Interviewer: The target is a SufD family Fe-S cluster assembly protein from Streptococcus suis, possibly a single domain: LPIFNKRVLIIAGKNAKLNYLERFESLGDGAATTSANIVVEVIALAGSQIKFAAIDRLGKHLDTYLNRRGYLGNDATIDWAIGLLNEGNVVADL

The starting design is an 81-residue minibinder: SLPPIKFKPTLEITKEGDEPDEVMIGLSLSGDEEEVKEIKEDVIEDLRESAKKDGLAVKVFKDDDNNLNIVVYNPDDDDDN

Predicted complex (target, then binder):
């Protein structure tokens, strides 16, 4: 079975204020089981602010493994808003 | 066949203060070749549209491993302000 991999790296430069929203969807019905591996790394450099929002709507044939991590510079912030609306099995760290 | 996968990022960069630095987005995808190609094209289009709303420019690079690197920056700062 095919495996879908997504790696996202987001770096906000010094003093940047970033609002990032992603929608990740897989619609429809299939008979085969498929895996999705998702890694997201968010780096907020000094003085920056990141609001990371994600809405995941993956279908029931997609077992999802998801890891999201943030790294902060001095006086930086990361706010996470994650909506997991998946119908398949999900193992998530954040 | 598998259902289509859609990945639709949007961004907004707030211009508070004088000189916000760049934002970089790296994207690595693997899976069905044609589906991955379509997703990458959609991501570039969506990010260009989002950046344009904020008056920002987008520069896109692809590396050896077919990873997509996207830099969103203020074009007025191209002159080394």
């Amino acid at each position: 079975l095919p495996i879908f991999n997504k790696r996202v790296l987001i770096i906000a430069g010094k003093n940047a204020k970033l609002n990032y929203l992603e929608r990740f969807e897989s619609l429809g019905d299939g008979a085969a089981t498929t895996s999705a591996n998702i890694v997201v790394e968010v780096i907020a450099l000094a003085g920056s602010q990141i609001k990371f929002a994600a809405i995941d709507r993956l279908g029931k044939h997609l077992d999802t493994y998801l890891n999201r991590r943030g790294y902060l510079g001095n006086d930086a912030t990361i706010d996470w808003a994650i909506g997991l609306l998946n119908e398949g099995n999900v193992v998530a760290d954040l | 066949s598998l259902p289509p996968i859609k990945f639709k990022p949007t961004l907004e960069i707030t211009k508070e203060g004088d000189e916000p630095d760049e934002v970089m987005i790296g994207l690595s995808l693997s899976g069905d070749e044609e589906e991955v190609k379509e997703i990458k094209e959609d991501v570039i289009e969506d990010l260009r549209e989002s950046a344009k709303k904020d008056g920002l420019a987008v520069k896109v690079f692809k590396d050896d491993d077919n990873n997509l690197n996207i830099v969103v920056y203020n074009p007025d700062d191209d002159d080394d302000n």

Where do they meet?

Designer: Binder strand 1 pairs with the target backbone around Asn19 to Glu25, and strand 2 pairs around Arg7 to Gly13. All structures and outcomes here are computed predictions, judged at the interface, not measurements. Each round changes the parent, the best binder so far.

Interviewer: The first round makes p.Thr14Val, p.Glu22Asp, p.Gly31Arg and p.Val36Trp. Thr14 and Glu22 pair with target Lys17 and Gly13; the others graze the target. A predicted gain or loss for binding?

Designer: A large loss, with no reliable placement of the binder. Added bulk at 31 and 36 might interfere, but nothing isolates that.

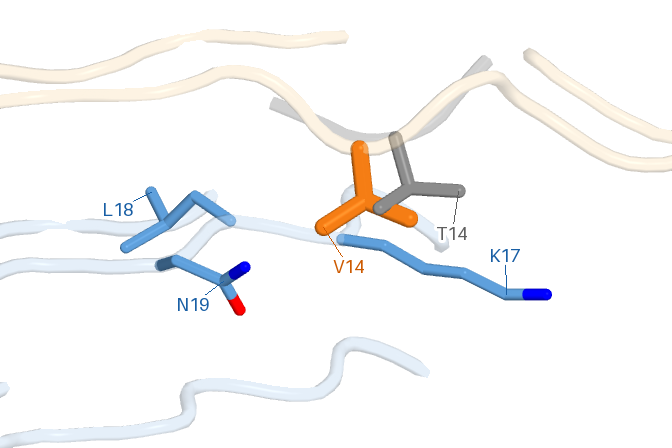
p.Thr14Val beside target Lys17 to Asn19, with the old side chain gray, the new orange and the target blue. Here and below, any dashes link polar atoms that lie close in one sampled model; the discussion ignores those that don't recur across predictions.

Interviewer: Next come p.Leu2Met, p.Ile5Val, p.Glu12Pro and p.Val23Ile. The old residues meet target Pro2, Phe4 and Phe24, Asn19's backbone, and Leu18, respectively. Is predicted affinity enhanced?

Designer: No, greatly diminished, and the pose is uncertain. Proline lacks an amide hydrogen, so it may break the pairing at 12.

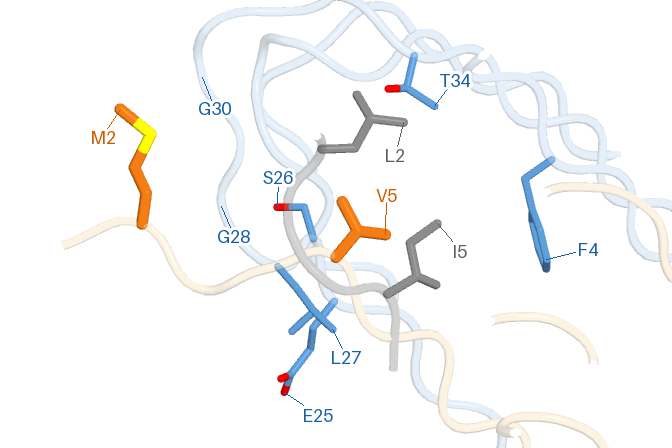
p.Ile5Val and p.Leu2Met near target Phe4, Leu27 and Thr34.

Interviewer: Ile13 grazes target Leu18, Asp21 bonds to target Lys14's backbone, and Leu29 rests on target Lys6. Would ordering p.Ile13Val, p.Asp21Ser and p.Leu29Glu give me a better binder?

Designer: No, a much worse one is predicted, without a dependable pose. Glutamate may suit the lysine's hydrocarbon stem less than leucine does.

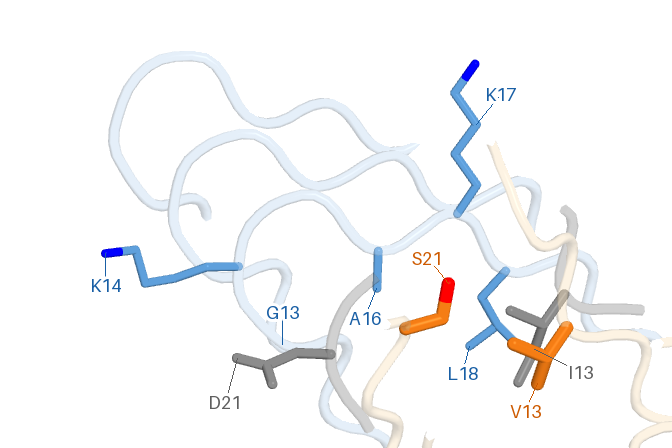
p.Asp21Ser and p.Ile13Val near target Lys14, Lys17 and Leu18.

Interviewer: Now p.Pro4Ile, p.Thr14Ser, p.Asp21Gln and p.Ser28Asp. Pro4 skims target Leu27, while the others pair with target Lys17, Lys14 and Arg7. Keep or drop?

Designer: Keep it; predicted binding improves, and this becomes the parent. Ile4 gains a backbone bond to target Leu27, plausibly because it has the amide hydrogen proline lacks. Ser14 and Asp28 add packing on target Lys17 and Arg7, and Gln21 reaches target Ala16 and Lys17's backbone. The credit is shared.

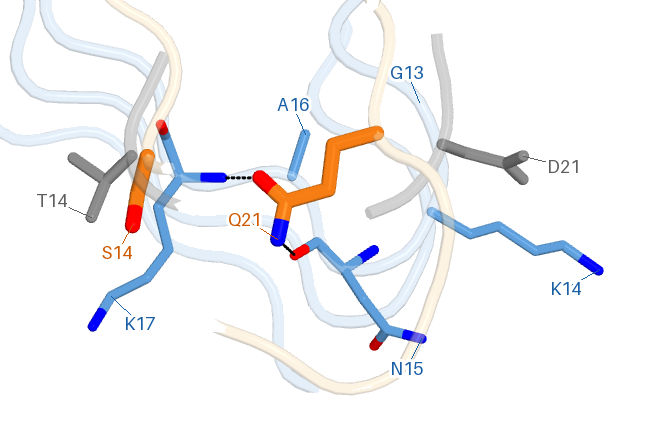
p.Asp21Gln and p.Thr14Ser beside target Gly13 to Lys17.

Interviewer: Take p.Lys15Arg, p.Met24Glu and p.Asp28Ser. Lys15 has no lasting contact; Met24 and Asp28 pair with and lean on target Ile11 and Arg7. A weaker or stronger partner?

Designer: Much weaker, the prediction suggests. Both pairings survive, but Ser28 gives up the Arg7 packing, and Glu24 sets a charge against hydrophobic Ile11, a likely cost.

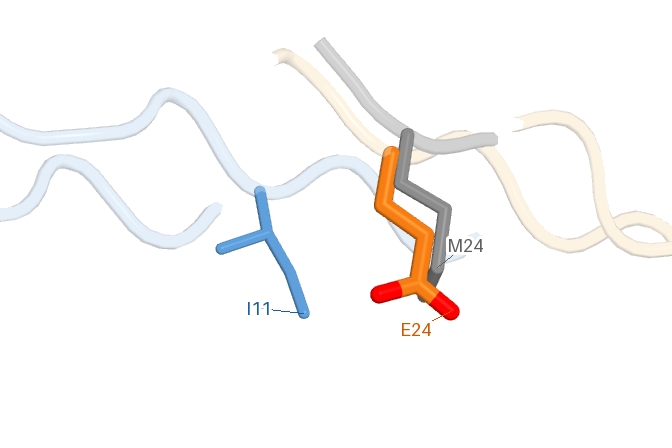
p.Met24Glu beside target Ile11.

Interviewer: What of p.Leu2Pro, p.Ile5Leu and p.Ile13Leu? In this parent, Ile5 touches target Leu62, while the others only brush the target. Gain or loss?

Designer: A predicted gain, making this the parent. Leu5 nestles against target Lys6, Phe24 and Ile38, Pro2 meets target Thr34, and Leu13 stays peripheral. A closer fit to that largely hydrophobic patch may explain it.

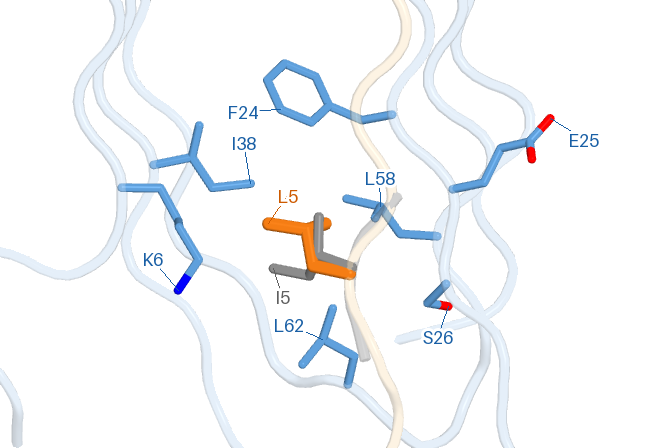
p.Ile5Leu among target Lys6, Phe24, Ile38 and Leu62.

Interviewer: Consider p.Lys6Arg, p.Glu12Gln, p.Leu13Glu and p.Gln21Arg. Binder Lys6 lies on target Glu25 and Leu27, Glu12 and Gln21 bond to target Asn19 and Lys17, and Leu13 hardly touches. Enhanced affinity?

Designer: No, sharply diminished in the prediction. No credible complex emerges, so contacts cannot explain it.

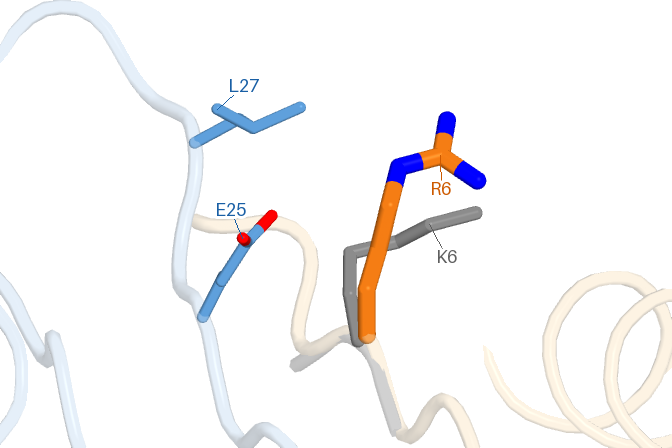
p.Lys6Arg beside target Glu25 and Leu27.

Interviewer: Pro9, Glu12 and Val23 meet target Tyr20, Asn19 and Leu18. Would ordering p.Pro9Phe, p.Glu12Leu and p.Val23Ile get me a better binder?

Designer: No, a far worse one is expected. Phe9 lands on target Phe4, Lys6 and Phe24, and Leu12 pairs with target Leu21 instead of Asn19. Strand 1 seems to slip out of register, and binder Leu5 loses target Phe24.

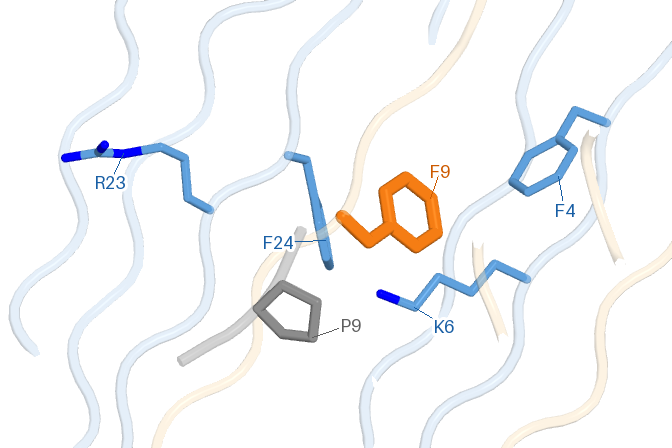
p.Pro9Phe near target Phe4, Lys6 and Phe24, with the old binder laid onto the new pose.

Interviewer: Then p.Glu19Asn, p.Val23Ser, p.Met24Leu and p.Leu27Arg. Glu19 has no stable contact; the others cover target Leu18, Ile11 and Val8. Keep or drop?

Designer: Drop it; predicted binding suffers badly and the placement is unreliable. Serine and arginine probably suit those nonpolar neighbours poorly.

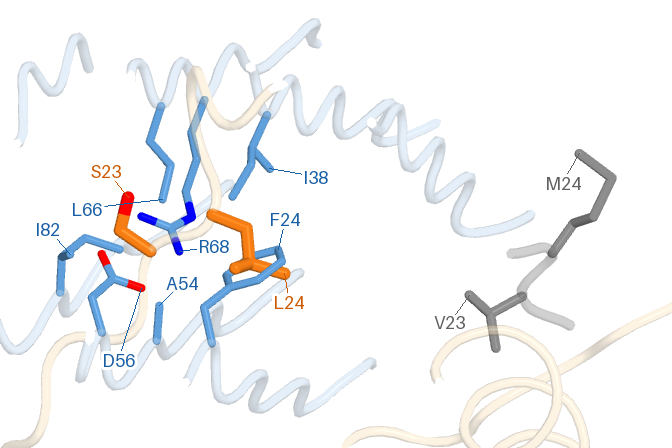
p.Met24Leu and p.Val23Ser, with the variant laid onto the parent's pose and target Phe24, Ile38 and Leu66 among the residues drawn.

Interviewer: Phe7 spans target Val8, Glu22 and Phe24, Glu12 bonds to target Asn19, and Glu35 forms a salt bridge with target Lys6. Weaker or stronger with p.Phe7Ile, p.Glu12Asp and p.Glu35Asp?

Designer: Far weaker, as modelled. Ile7 retains only Phe24, Asp12 keeps only its backbone bonding, and Asp35 loses the salt bridge. Shorter reach may be the combined problem.

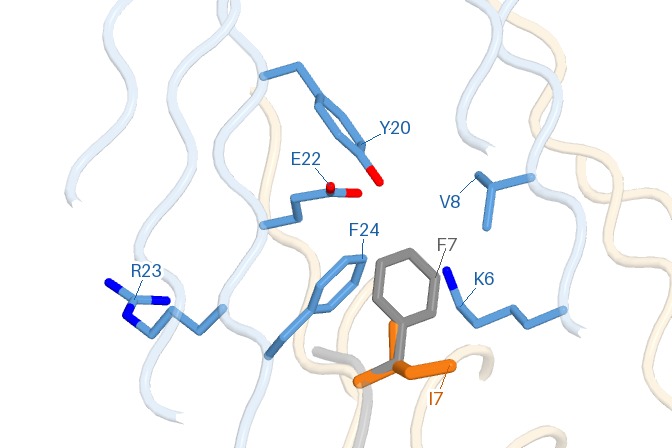
p.Phe7Ile near target Val8, Glu22 and Phe24.

Interviewer: Now p.Pro2Lys, p.Ile4Val, p.Glu12Val and p.Val23Met, where the parent meets target Thr34, Leu27, Asn19 and Leu18. Gain or loss?

Designer: A large predicted loss, with no trustworthy pose. Valine's side chain cannot hydrogen-bond to Asn19, which may contribute.

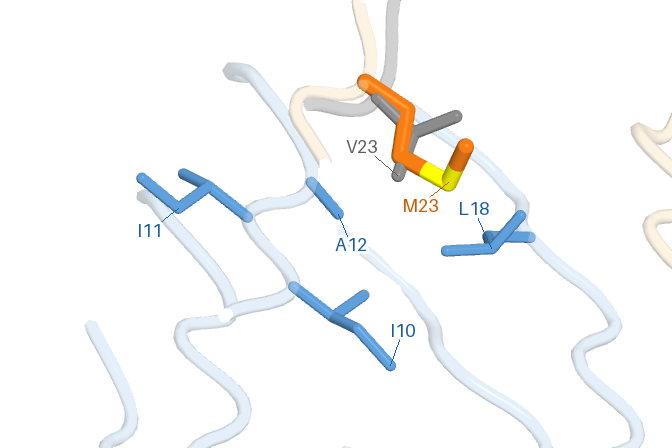
p.Val23Met near target Ile10 and Leu18.

Interviewer: Next, p.Pro9Arg, p.Glu12Tyr, p.Ser14Glu and p.Leu29Gln, at contacts with target Tyr20, Asn19, Lys17 and Lys6. Is affinity enhanced?

Designer: No, it is predicted to fall steeply. The binder finds no convincing position, leaving the cause open.

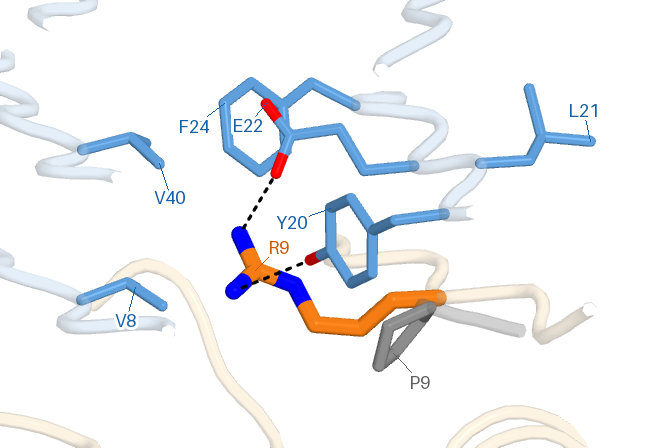
p.Pro9Arg near target Tyr20, Glu22 and Phe24.

Interviewer: Ser14 and Met24 lie on target Lys17 and Ile11; Ile25 and Gly31 make glancing contact. Should I order p.Ser14Asp, p.Met24Leu, p.Ile25Met and p.Gly31Asp for better binding?

Designer: No, expect much worse, with an unresolved pose. Losing glycine's flexibility could strain its loop, but that is conjecture.

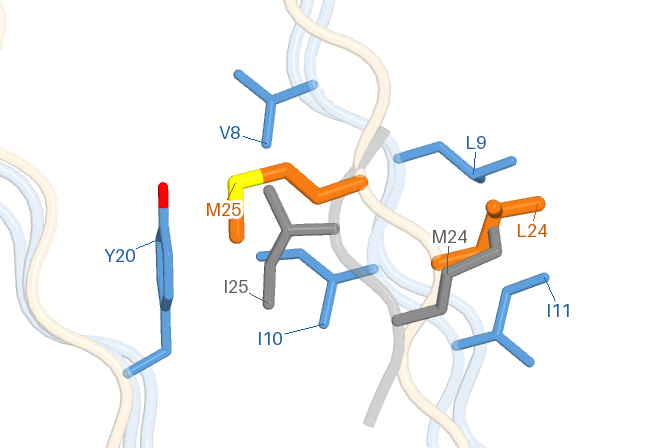
p.Met24Leu and p.Ile25Met near target Val8 to Ile11.

Interviewer: What about p.Leu5Met, p.Leu27Val, p.Asp28Asn and p.Leu29Met? Leu5 sits in the target's Phe24 patch, and the others rest on target Val8, Arg7 and Lys6. Keep or drop?

Designer: Either way; predicted binding hardly shifts, so the parent stays. Met5, Val27 and Met29 still cover Phe24, Val8 and Lys6, and Asn28 keeps its backbone pairing. Preserving hydrophobic character probably suffices here.

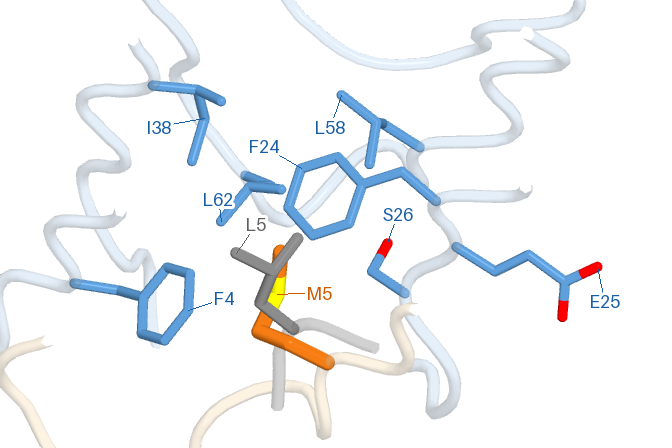
p.Leu5Met among target Phe4, Phe24 and Leu62.

Interviewer: Try p.Phe7Met, p.Met24Ile and p.Glu35Gln, at the contacts with target Phe24, Ile11 and Lys6. Weaker or stronger?

Designer: Apparently neither, by prediction, and the parent stands. Met7 still reaches target Glu22 and Phe24, and Ile24 keeps its backbone pairing. Gln35 loses the salt bridge, which therefore looks dispensable.

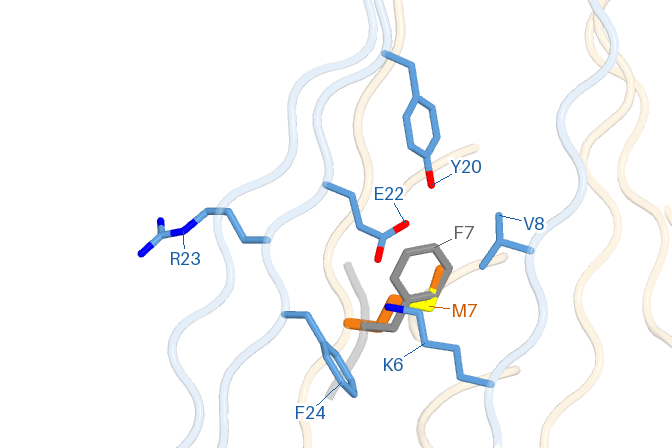
p.Phe7Met near target Lys6, Glu22 and Phe24.

Interviewer: Then p.Lys8Glu, p.Pro9Asp, p.Glu22Lys and p.Gly26Ile. Pro9 touches target Tyr20; the others pair with target Arg23, Gly13 and Leu9. Gain or loss?

Designer: Neither is predicted, so the parent remains. The pairings hold, and Glu8 and Ile26 add packing on Arg23 and Leu9. Asp9 hydrogen-bonds to Tyr20 but approaches target Glu22, so repulsion may offset the additions.

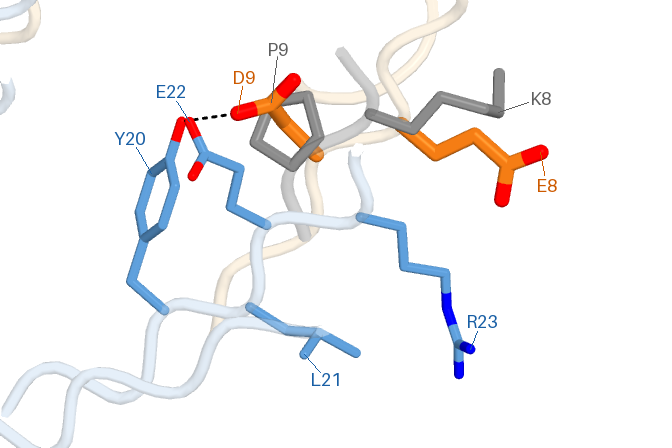
p.Pro9Asp and p.Lys8Glu beside target Tyr20 to Arg23.

Interviewer: Met24 covers target Ile11, while Gly17 and Asp32 have no persistent contact. Do p.Gly17Pro, p.Met24Ile and p.Asp32Leu enhance affinity?

Designer: No, predicted affinity plunges and the pose is doubtful. Ile24 is tolerated in another combination, so I suspect the loop changes, perhaps proline's rigidity.

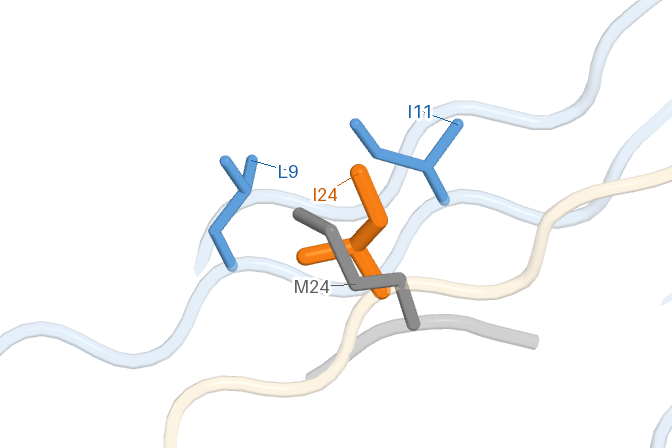
p.Met24Ile beside target Leu9 and Ile11.

Interviewer: Would ordering p.Pro9Glu, p.Leu13Lys, p.Asp28Asn and p.Leu29Ser give me a better binder? Leu13 is marginal; the others touch target Tyr20, Arg7 and Lys6.

Designer: No, a far worse one is predicted, with no settled placement. Asn28 is tolerated elsewhere; losing hydrophobic side chains at 13 and 29 may matter more.

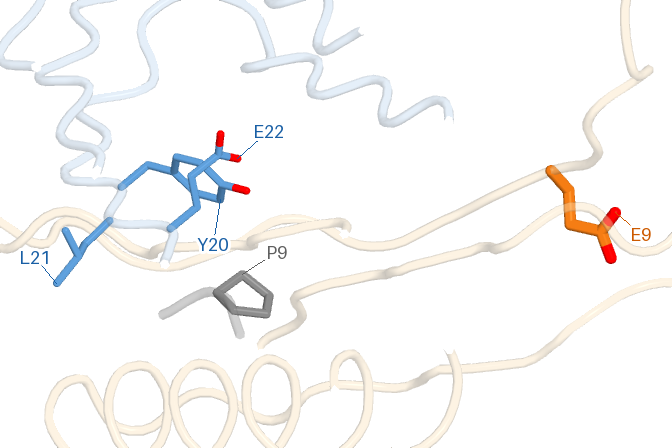
p.Pro9Glu near target Tyr20 to Glu22, with the variant laid onto the parent's pose.

Interviewer: Consider p.Leu11Phe, p.Leu13Ile, p.Gly26Asp and p.Leu29Trp. Leu11 covers target Leu18 and Tyr20, Leu13 is marginal, Gly26 pairs with target Leu9, and Leu29 touches target Lys6. Keep or drop?

Designer: Drop it; predicted binding suffers greatly. Phe11 adds target Ile10 and Trp29 adds target Arg7 and Val8, yet binder Leu5 loses target Phe24. The bulk may displace the binder, and Asp26 puts a charge against Leu9.

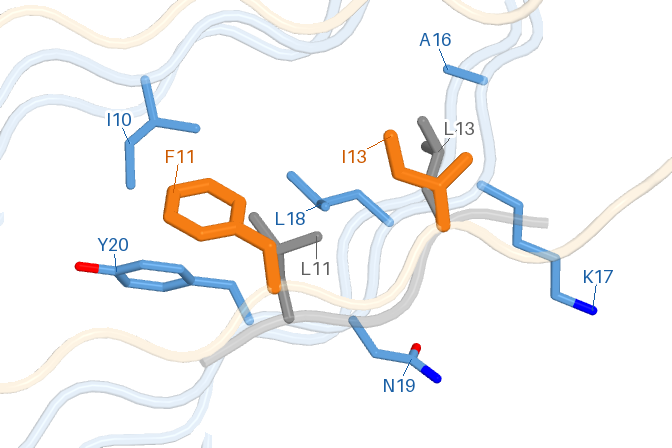
p.Leu11Phe and p.Leu13Ile near target Ile10, Leu18 and Tyr20.

Interviewer: Which design comes out best?

Designer: The parent from round six, predicted to bind far better than the start. It carries p.Leu2Pro, p.Pro4Ile, p.Ile5Leu, p.Ile13Leu, p.Thr14Ser, p.Asp21Gln and p.Ser28Asp: SPPILKFKPTLELSKEGDEPQEVMIGLDLSGDEEEVKEIKEDVIEDLRESAKKDGLAVKVFKDDDNNLNIVVYNPDDDDDN

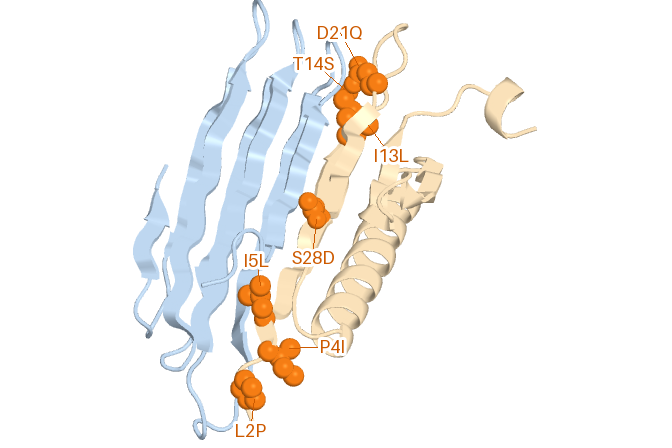
The final complex, with the target pale blue, the binder pale orange and side chains that differ from the start as orange spheres.

Interviewer: What does this target want from a binder?

Designer: The predictions favor two strands paired in register, through the backbones of the even binder positions from 4 to 14 and 22 to 30. They favor leucine or methionine at 5 and phenylalanine or methionine at 7 against target Phe24, with moderately sized hydrophobic residues at 11, 23, 24, 27 and 29. Glu12 bonded to target Asn19 looks worth keeping, since every variant replacing it fares much worse, though always alongside other changes.

They disfavor proline at backbone-pairing positions, charges against target Val8, Leu9 or Ile11, and extra aromatic bulk at 9, 11 or 29. Because the changes come in groups, each preference remains an inference.